The target is an enoyl reductase domain-containing protein from Latilactobacillus.

Target sequence: MEKFGFNQFGDPTVFERFEQAVPVPKEQQVLIKVLAFGINPYDALLRSGNQQTVRPLPFPIFPGADVVGEIVELGSAVDDYRVGEIVINHRSLGGYSEFVTASTNKIIRKPVSLSIAEAAGLPTAGITAYNTLMHFTHFKHGDSIAIMGASGAVGNLLVQLALAAHLDVTAIAHSRNREYLESFGVQHILAYDAPESLVTINRQIKIGVNTSQNPESAQLLNQLIAPNGYFASTTILPTEDQQLADVTYQMVYPRKDQPSLTALQDLSELIDQGLIHVTVHETLPFTLDGVITAHQLLATHHAPGKIIISR

The starting design is a 69-residue minibinder: MIDEALDILKKVFPGMTKDEIIYEFFVENDDEDGSFEYLSKLVSSPEEKEILRKALEEYYDIYFYNQQF

Computed backbone of the complex, before any changes:
């Protein structure tokens, strides 16, 4: 079977095609024939060597956290799935492959309403958005929330989840993405490229969530937070001297008590209710050239939505 | 505990390097409990099983949990 990975760090052209045996599922696993996989910013950090000291990995490295595919074989202890079912798999690595094995606690059935490409766009961004809202915001019904980077892969799902949770949502993005955000029925849309428009709500927002890498965007959001409010970030916090004494600041990070499977199952139910939609920016071929092109596109301003490699 | 676990697993899988053992059993599937369930059946002593359990917990705590995205 073919896999896509690299034997050295560098630009997207370091990707190579590898031939390996089709893996055999362990007793609690299924074998998935991959139909599509998602491309994440983390995959580029691995490729560039940015993660070398934080997460040392042996070469060759095969990225890919987001997989959708067909079950073609069952491990001997698997009794809750059948061959032919289409499943979504969230994993650490190895998704850039024609086949993967996955434990049944790392899969869900694909929601009928999602296309294959949309399904491949869900796991990483959806789990991040879900866990951020559910575990890092302390929200109550009707609370005000402002989301910076609201047109990005995580940000748009945060907007939709906050709407489904009956929050008063302010979406903050580049002005070019206004029409996209309007499609969700968001109460308030503001542009970080017109920061004077944000001043009218300074110190009025209970909950801020930052998904932008831009320090200026983090500080713009920071200025909006009400006394005793919350600031959560998937990316960066305001600097320590910018932080307000009456605001709680948290970085979002994976926790063992916040299992990805729970997030995926709840997201699946919200999708079935029509409350959550997955945006696909572009679908590229299931080839080495498709992977290289996807990583080149990832380095651009490619909002809204996810880049997908699909059969 | 990770190094002790790799020494144990190198004896179980003499044809694999320690790096191949890490990739196959600690990293790719992101399933701490499933990896422990599989590997613990391949060692006989309760002491070795406990070393494997602690090594998987330590690996996941360092490299998966409590890390920024």
């Amino acid at each position: 079977m073919e896999k896509f990975g690299f034997n050295q760090f560098g630009d997207p052209t370091v990707f190579e095609r590898f031939e390996q045996a089709v893996p055999v599922p362990k007793e609690q696993q299924v074998l998935i024939k991959v139909l599509a996989f998602g491309i994440n910013p983390y995959d580029a950090l691995l490729r560039s060597g940015n993660q070398q000291t934080v997460r040392p990995l042996p070469f060759p490295i095969f990225p890919g956290a987001d997989v959708v595919g067909e079950i073609v074989e069952l491990g001997s202890a698997v009794d809750d799935y059948r061959v032919g079912e289409i499943v979504i798999n969230h994993r650490s690595l190895g998704g850039y492959s024609e086949f993967v094995t996955a434990s049944t606690n790392k899969i869900i059935r694909k929601p009928v309403s999602l296309s294959i490409a949309e399904a491949a766009g869900l796991p990483t961004a959806g789990i991040t958005a879900y866990n951020t809202l559910m575990h890092f915001t302390h929200f109550k019904h009707g609370d005000s929330i402002a989301i910076m980077g609201a047109s990005g892969a995580v940000g748009n799902l945060l907007v939709q989840l906050a709407l489904a949770a009956h929050l008063d949502v302010t979406a903050i993005a580049h002005s070019r993405n206004r029409e996209y955000l309007e499609s969700f029925g968001v109460q308030h849309i503001l542009a970080y490229d017109a920061p004077e428009s944000l001043v009218t709500i300074n110190r009025q927002i209970k909950i801020g969530v930052n998904t932008s890498q831009n320090p200026e965007s983090a500080q713009l959001l920071n200025q909006l937070i009400a006394p005793n409010g919350y600031f959560a970030s998937t990316t960066i916090l305001p600097t320590e001297d910018q932080q307000l004494a009456d605001v709680t600041y948290q970085m979002v990070y994976p926790r063992k008590d916040q299992p990805s499977l729970t997030a995926l199952q709840d997201l699946s139910e919200l999708i079935d209710q029509g409350l959550i939609h997955v945006t696909v920016h572009e679908t590229l071929p299931f080839t080495l050239d498709g992977v290289i092109t996807a990583h080149q596109l990832l380095a651009t301003h490619h909002a809204p939505g996810k880049i997908i490699i699909s059969r | 505990m990770i190094d002790e676990a790799l020494d144990i697993l190198k004896k179980v899988f003499p044809g694999m390097t320690k790096d191949e053992i890490i990739y196959e059993f600690f990293v790719e599937n992101d399933d701490e409990d499933g990896s422990f369930e599989y590997l613990s059946k391949l060692v006989s002593s309760p002491e070795e099983k406990e070393i494997l359990r602690k090594a998987l917990e330590e690996y996941y705590d360092i490299y998966f949990y409590n890390q920024q995205f």

The site is made largely of loops. It offers positive charges, including K3, K26, R55, R91 and K256, alongside nonpolar surfaces such as P58, L93 and P254. All structures here, and all effects of mutations on binding, are computed rather than measured.

## Mutant 1: D30Y+F64E

If D30Y+F64E is applied to the binder, predicted binding falls sharply. Originally, the binder's loop residue D30 rests against target R91 and S92, and F64 in helix 4 lies against target R55 and S92. The mutant cannot be placed reliably on the target, so its contacts offer no explanation, and neither mutation can be blamed alone.

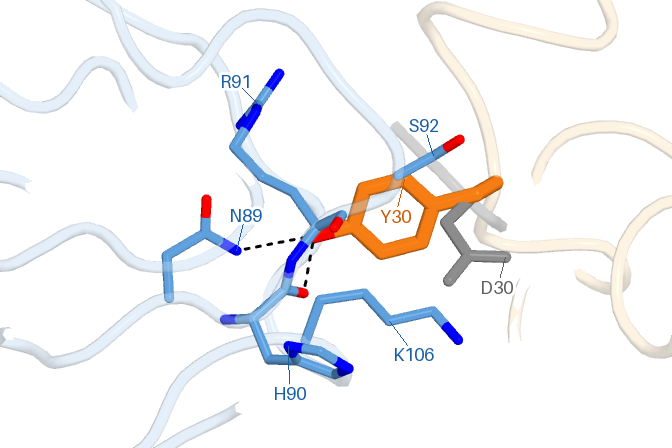
D30Y near target R91, S92 and K106, with the old side chain gray, the new one orange and target residues blue. Only one of the repeated predictions is pictured each time, with dashes for its possible hydrogen bonds; the description keeps to bonds found in a majority of the models.

## Mutant 2: E28P+Y63L

In short, E28P+Y63L is expected to bind far worse. Proline removes the charge that pairs binder E28 with target K3, while leucine replaces a ring that covers target V54, R55 and P56. Either loss could matter, but again no dependable complex emerges, and the starting design stays.

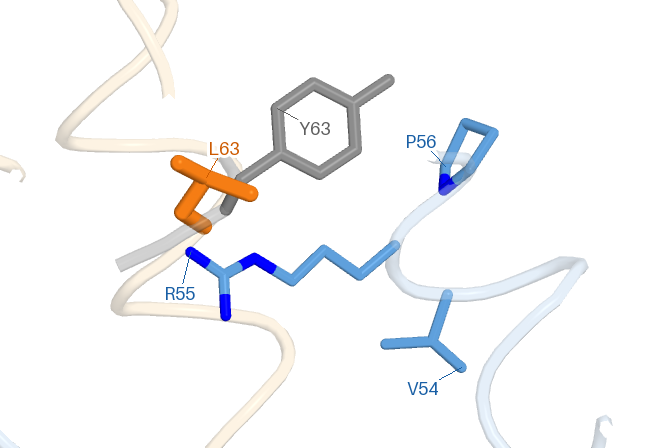
Y63L, laid onto the earlier design's pose, beside target V54, R55 and P56.

## Mutant 3: Q68P

The calculation estimates that Q68P boosts binding. This position in the binder's tail touches target M251 both before and after. The gains appear elsewhere: binder Y23 meets target L93, and binder E28 adds a salt bridge to target R91 and a backbone hydrogen bond to S92. Proline restricts the backbone and may help the whole binder settle. Q68P is carried forward.

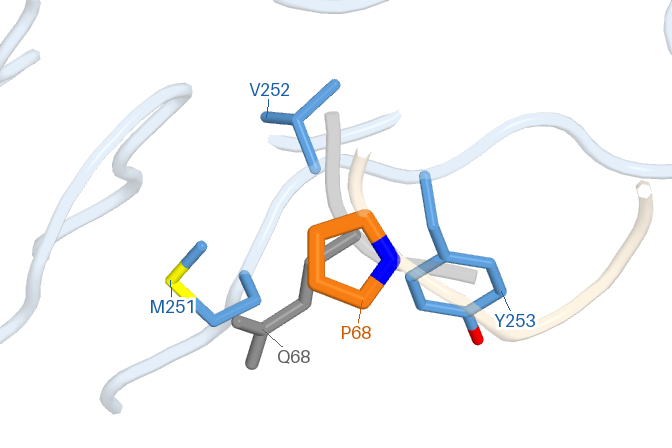
Q68P beside target M251, V252 and Y253.

## Mutant 4: E24D+F25L

The binder is changed by E24D+F25L, and predicted binding suffers. Both original residues, in helix 2, hold target K26, one by a salt bridge and the other by packing. The shorter aspartate hardly reaches the lysine, and leucine finds no lasting partner, suggesting that this grip needs reach, a broad ring, or both.

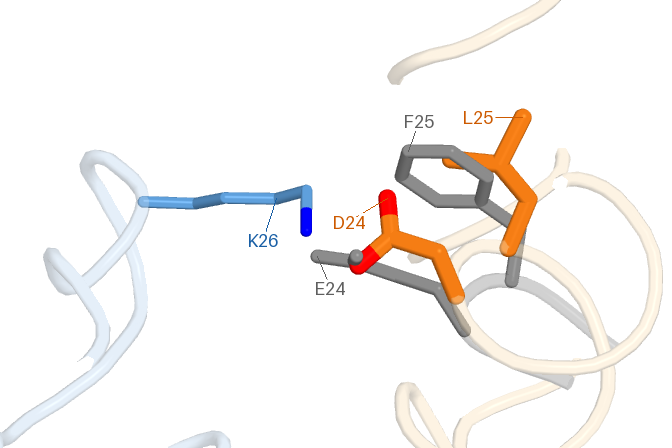
E24D+F25L beside target K26.

## Mutant 5: E28D+F64Y

The modeled complex suggests that E28D+F64Y loosens binding relative to the best design so far. Binder E28 bridges target K3 and R91 while its backbone bonds to S92 and L93. Aspartate keeps only the R91 bridge, so charge alone seems insufficient for this network. Binder Y64 also gives up the packing against target R55, which may share the blame.

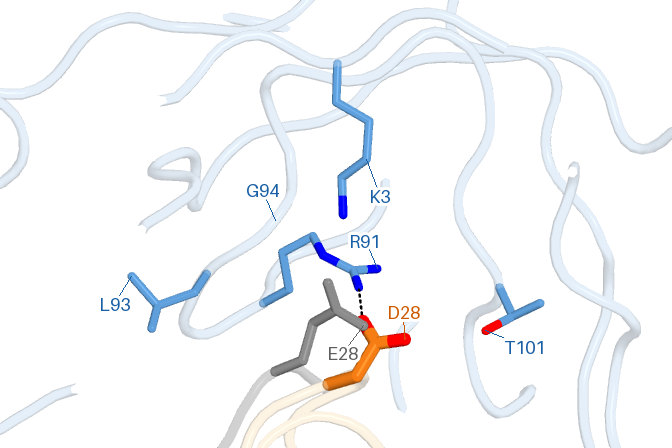
E28D among target K3, R91, L93 and G94.

## Mutant 6: E24D+V27I

Predicted affinity for E24D+V27I goes down. Aspartate again loses the salt bridge to target K26. Binder V27, also in helix 2, touches target L57 and L93, whereas the larger isoleucine keeps only L93. The repeated setback casts suspicion on E24D, although it is not tested alone.

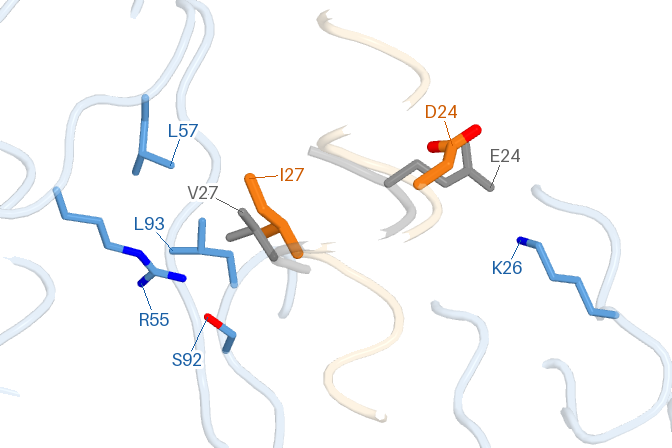
E24D+V27I near target K26, L57 and L93.

## Mutant 7: E28M+F64Y

With E28M+F64Y, binding is expected to drop. Methionine preserves the contact with target G94, but being uncharged it cannot bridge K3 and R91, and the backbone bonds at this position also disappear. Binder Y64 shifts from target R55 and S92 to P254, so either mutation may contribute.

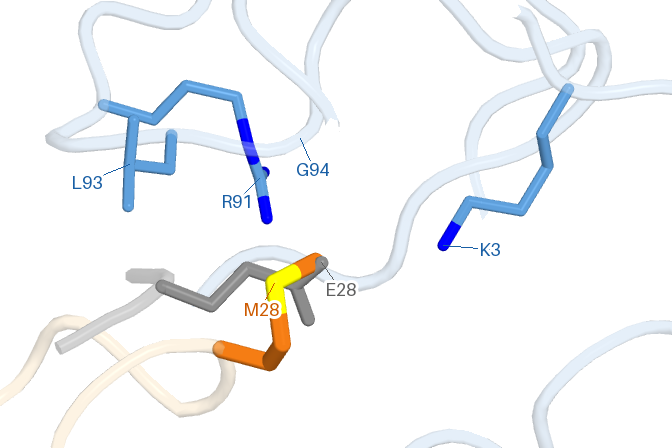
E28M among target K3, R91, L93 and G94.

## Mutant 8: F64E+Q67R

For F64E+Q67R, the prediction is better binding. Glutamate replaces the ring's packing against target R55 with a salt bridge. Binder Q67 only grazed the target, whereas R67 lies along that same arginine despite their like charges, perhaps offset by E64. Binder D33 also gains a salt bridge to target K256.

Both mutations are kept. F64E is evidently acceptable here, which points toward D30Y as the trouble in mutant 1, though the surrounding sequence differs.

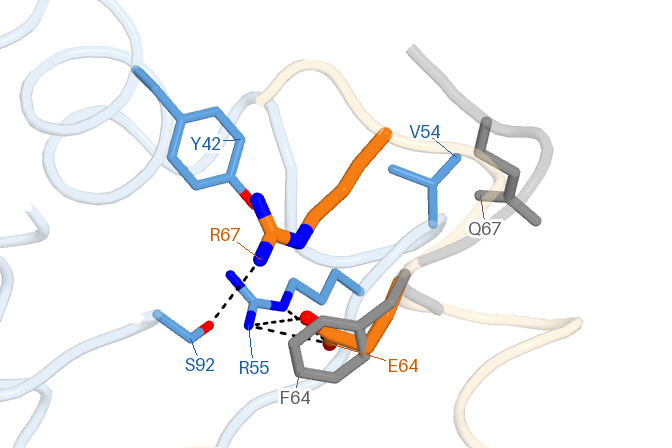
F64E+Q67R near target Y42, V54, R55 and S92.

## Mutant 9: D31L+D33Y

The model estimates that D31L+D33Y greatly diminishes binding. The binder's loop residue D31 hydrogen-bonds to target S103 and N105, which leucine's side chain cannot do. In helix 3, Y33 trades the bridge to target K256 for packing against Q28 and N105. The added bulk apparently fails to repay the lost polar interactions.

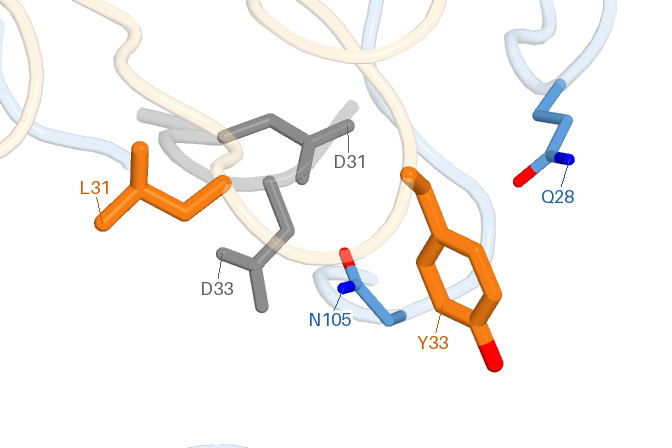
D31L+D33Y near target Q28 and N105, with the old binder laid onto the new pose.

## Mutant 10: Y23R

The binder receives Y23R, and the computed result is weaker binding. The helix 2 tyrosine hydrogen-bonds to the target backbone and nestles against P58 and L93. Arginine still finds backbone partners but leans on target F62 instead, and binder E28 loses its R91 bridge and backbone bonds to S92 and L93. The ring may therefore help position the neighboring binder loop.

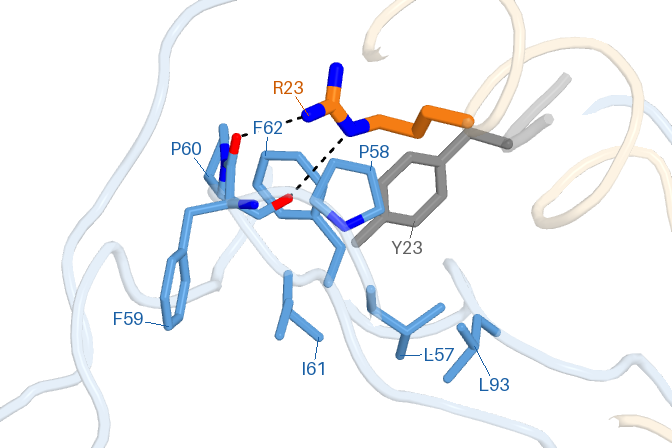
Y23R near target P58, F59, P60, F62 and L93.

## Mutant 11: F25L+G34D

Modeling suggests that F25L+G34D loosens binding. Leucine again lets go of target K26, and the salt bridge from binder E24 goes too. D34, in helix 3, gains contact with target Q28 and a hydrogen bond to S103, but these do not rescue the pair.

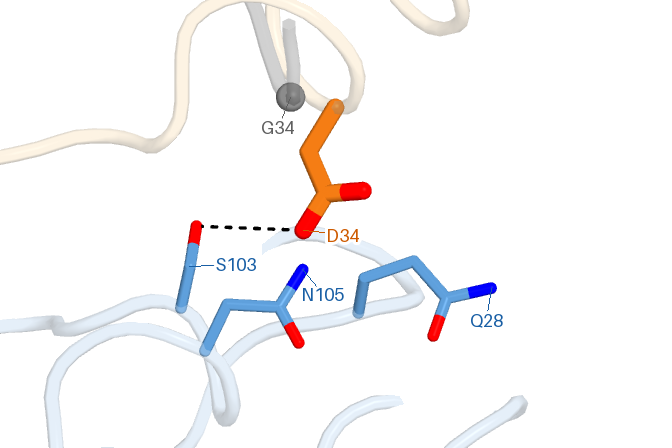
G34D near target Q28, S103 and N105.

## Mutant 12: G34V

Predicted affinity for G34V declines. Glycine merely brushes target Q28, while valine presses against K26 and Q29. However, binder F25 loses target K26, and binder Y23 loses P58 and L93. A side chain here may displace helix 2, an inference that also fits G34D.

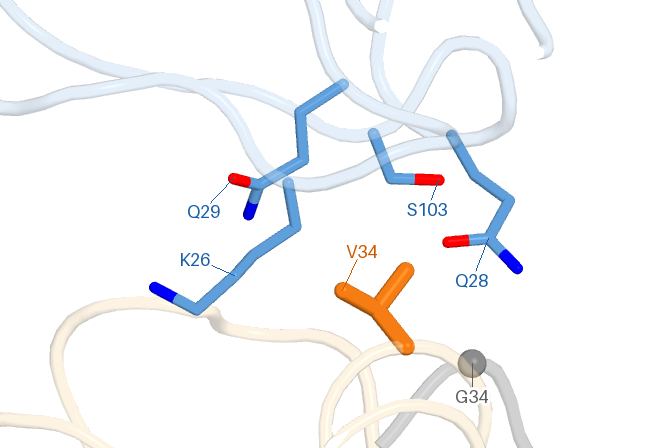
G34V near target K26, Q28 and Q29.

## Mutant 13: K41A+E64I

If K41A+E64I is introduced, computed binding goes down. Each mutation removes a salt bridge: from K41 in binder helix 3 to target E27, and from binder E64 to target R55. Alanine makes no stable contact and isoleucine only skims the surface, so both lost pairings are plausible causes.

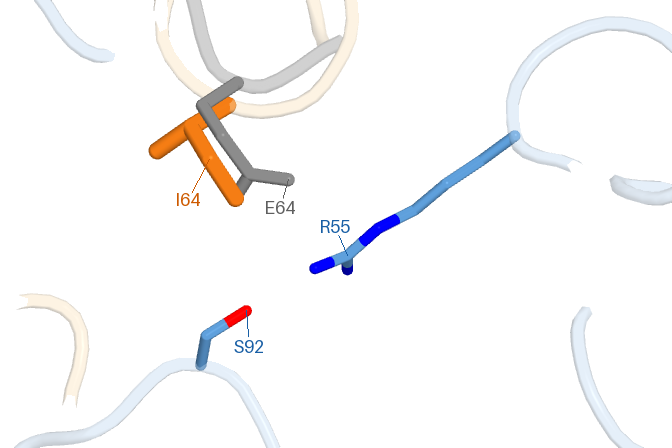
E64I beside target R55 and S92.

## Mutant 14: I62K+F69Y

The forecast for I62K+F69Y is better binding. At the binder's tip, tyrosine retains phenylalanine's packing against target T128, V252, Y253 and P254, adds I127, and hydrogen-bonds to N131. Position 62, in helix 4, goes from no stable contact to a glancing one with target V54. The added hydroxyl is thus the likelier explanation, although the mutations are not separated. Both are kept.

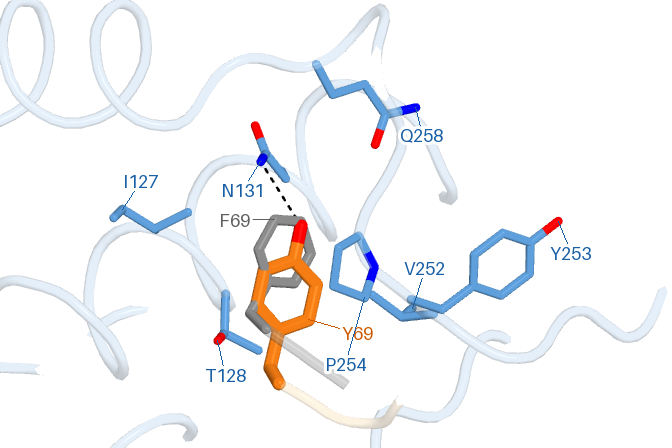
F69Y among target I127, T128, N131, V252, Y253 and P254.

## What the target wants

The best design overall carries I62K+F64E+Q67R+Q68P+F69Y. It is predicted to bind far better than the start, with a confidently modeled interface.

Final sequence: MIDEALDILKKVFPGMTKDEIIYEFFVENDDEDGSFEYLSKLVSSPEEKEILRKALEEYYDKYEYNRPY

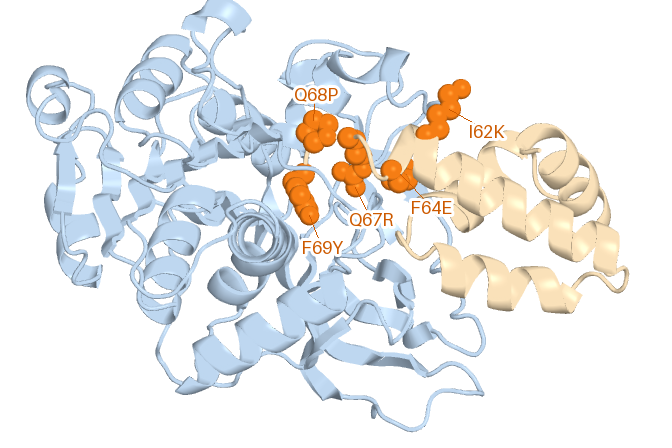
The final complex, with the target pale blue, the binder pale orange and side chains that differ from the start as orange spheres.

The predictions favor binder glutamates that reach the target's positive charges: E24 to K26, E28 to K3 and R91, and E64, introduced with R67, to R55. They also favor retaining the binder's polar loop residues D30 and D31, and K41 opposite target E27.

For packing, the favored binder keeps aromatic rings at 23, 25 and 63, valine at 27 and glycine at 34. Its tail has proline at 68 and, at 69, a tyrosine that both packs and hydrogen-bonds.

Although much of the evidence comes from paired mutations, the predictions argue against shortening the glutamates, exchanging paired charges for hydrophobic groups, or adding bulk at 34. They also favor preserving the backbone bonds from binder E28 to target S92 and L93, which are often lost in mutants predicted to bind more weakly.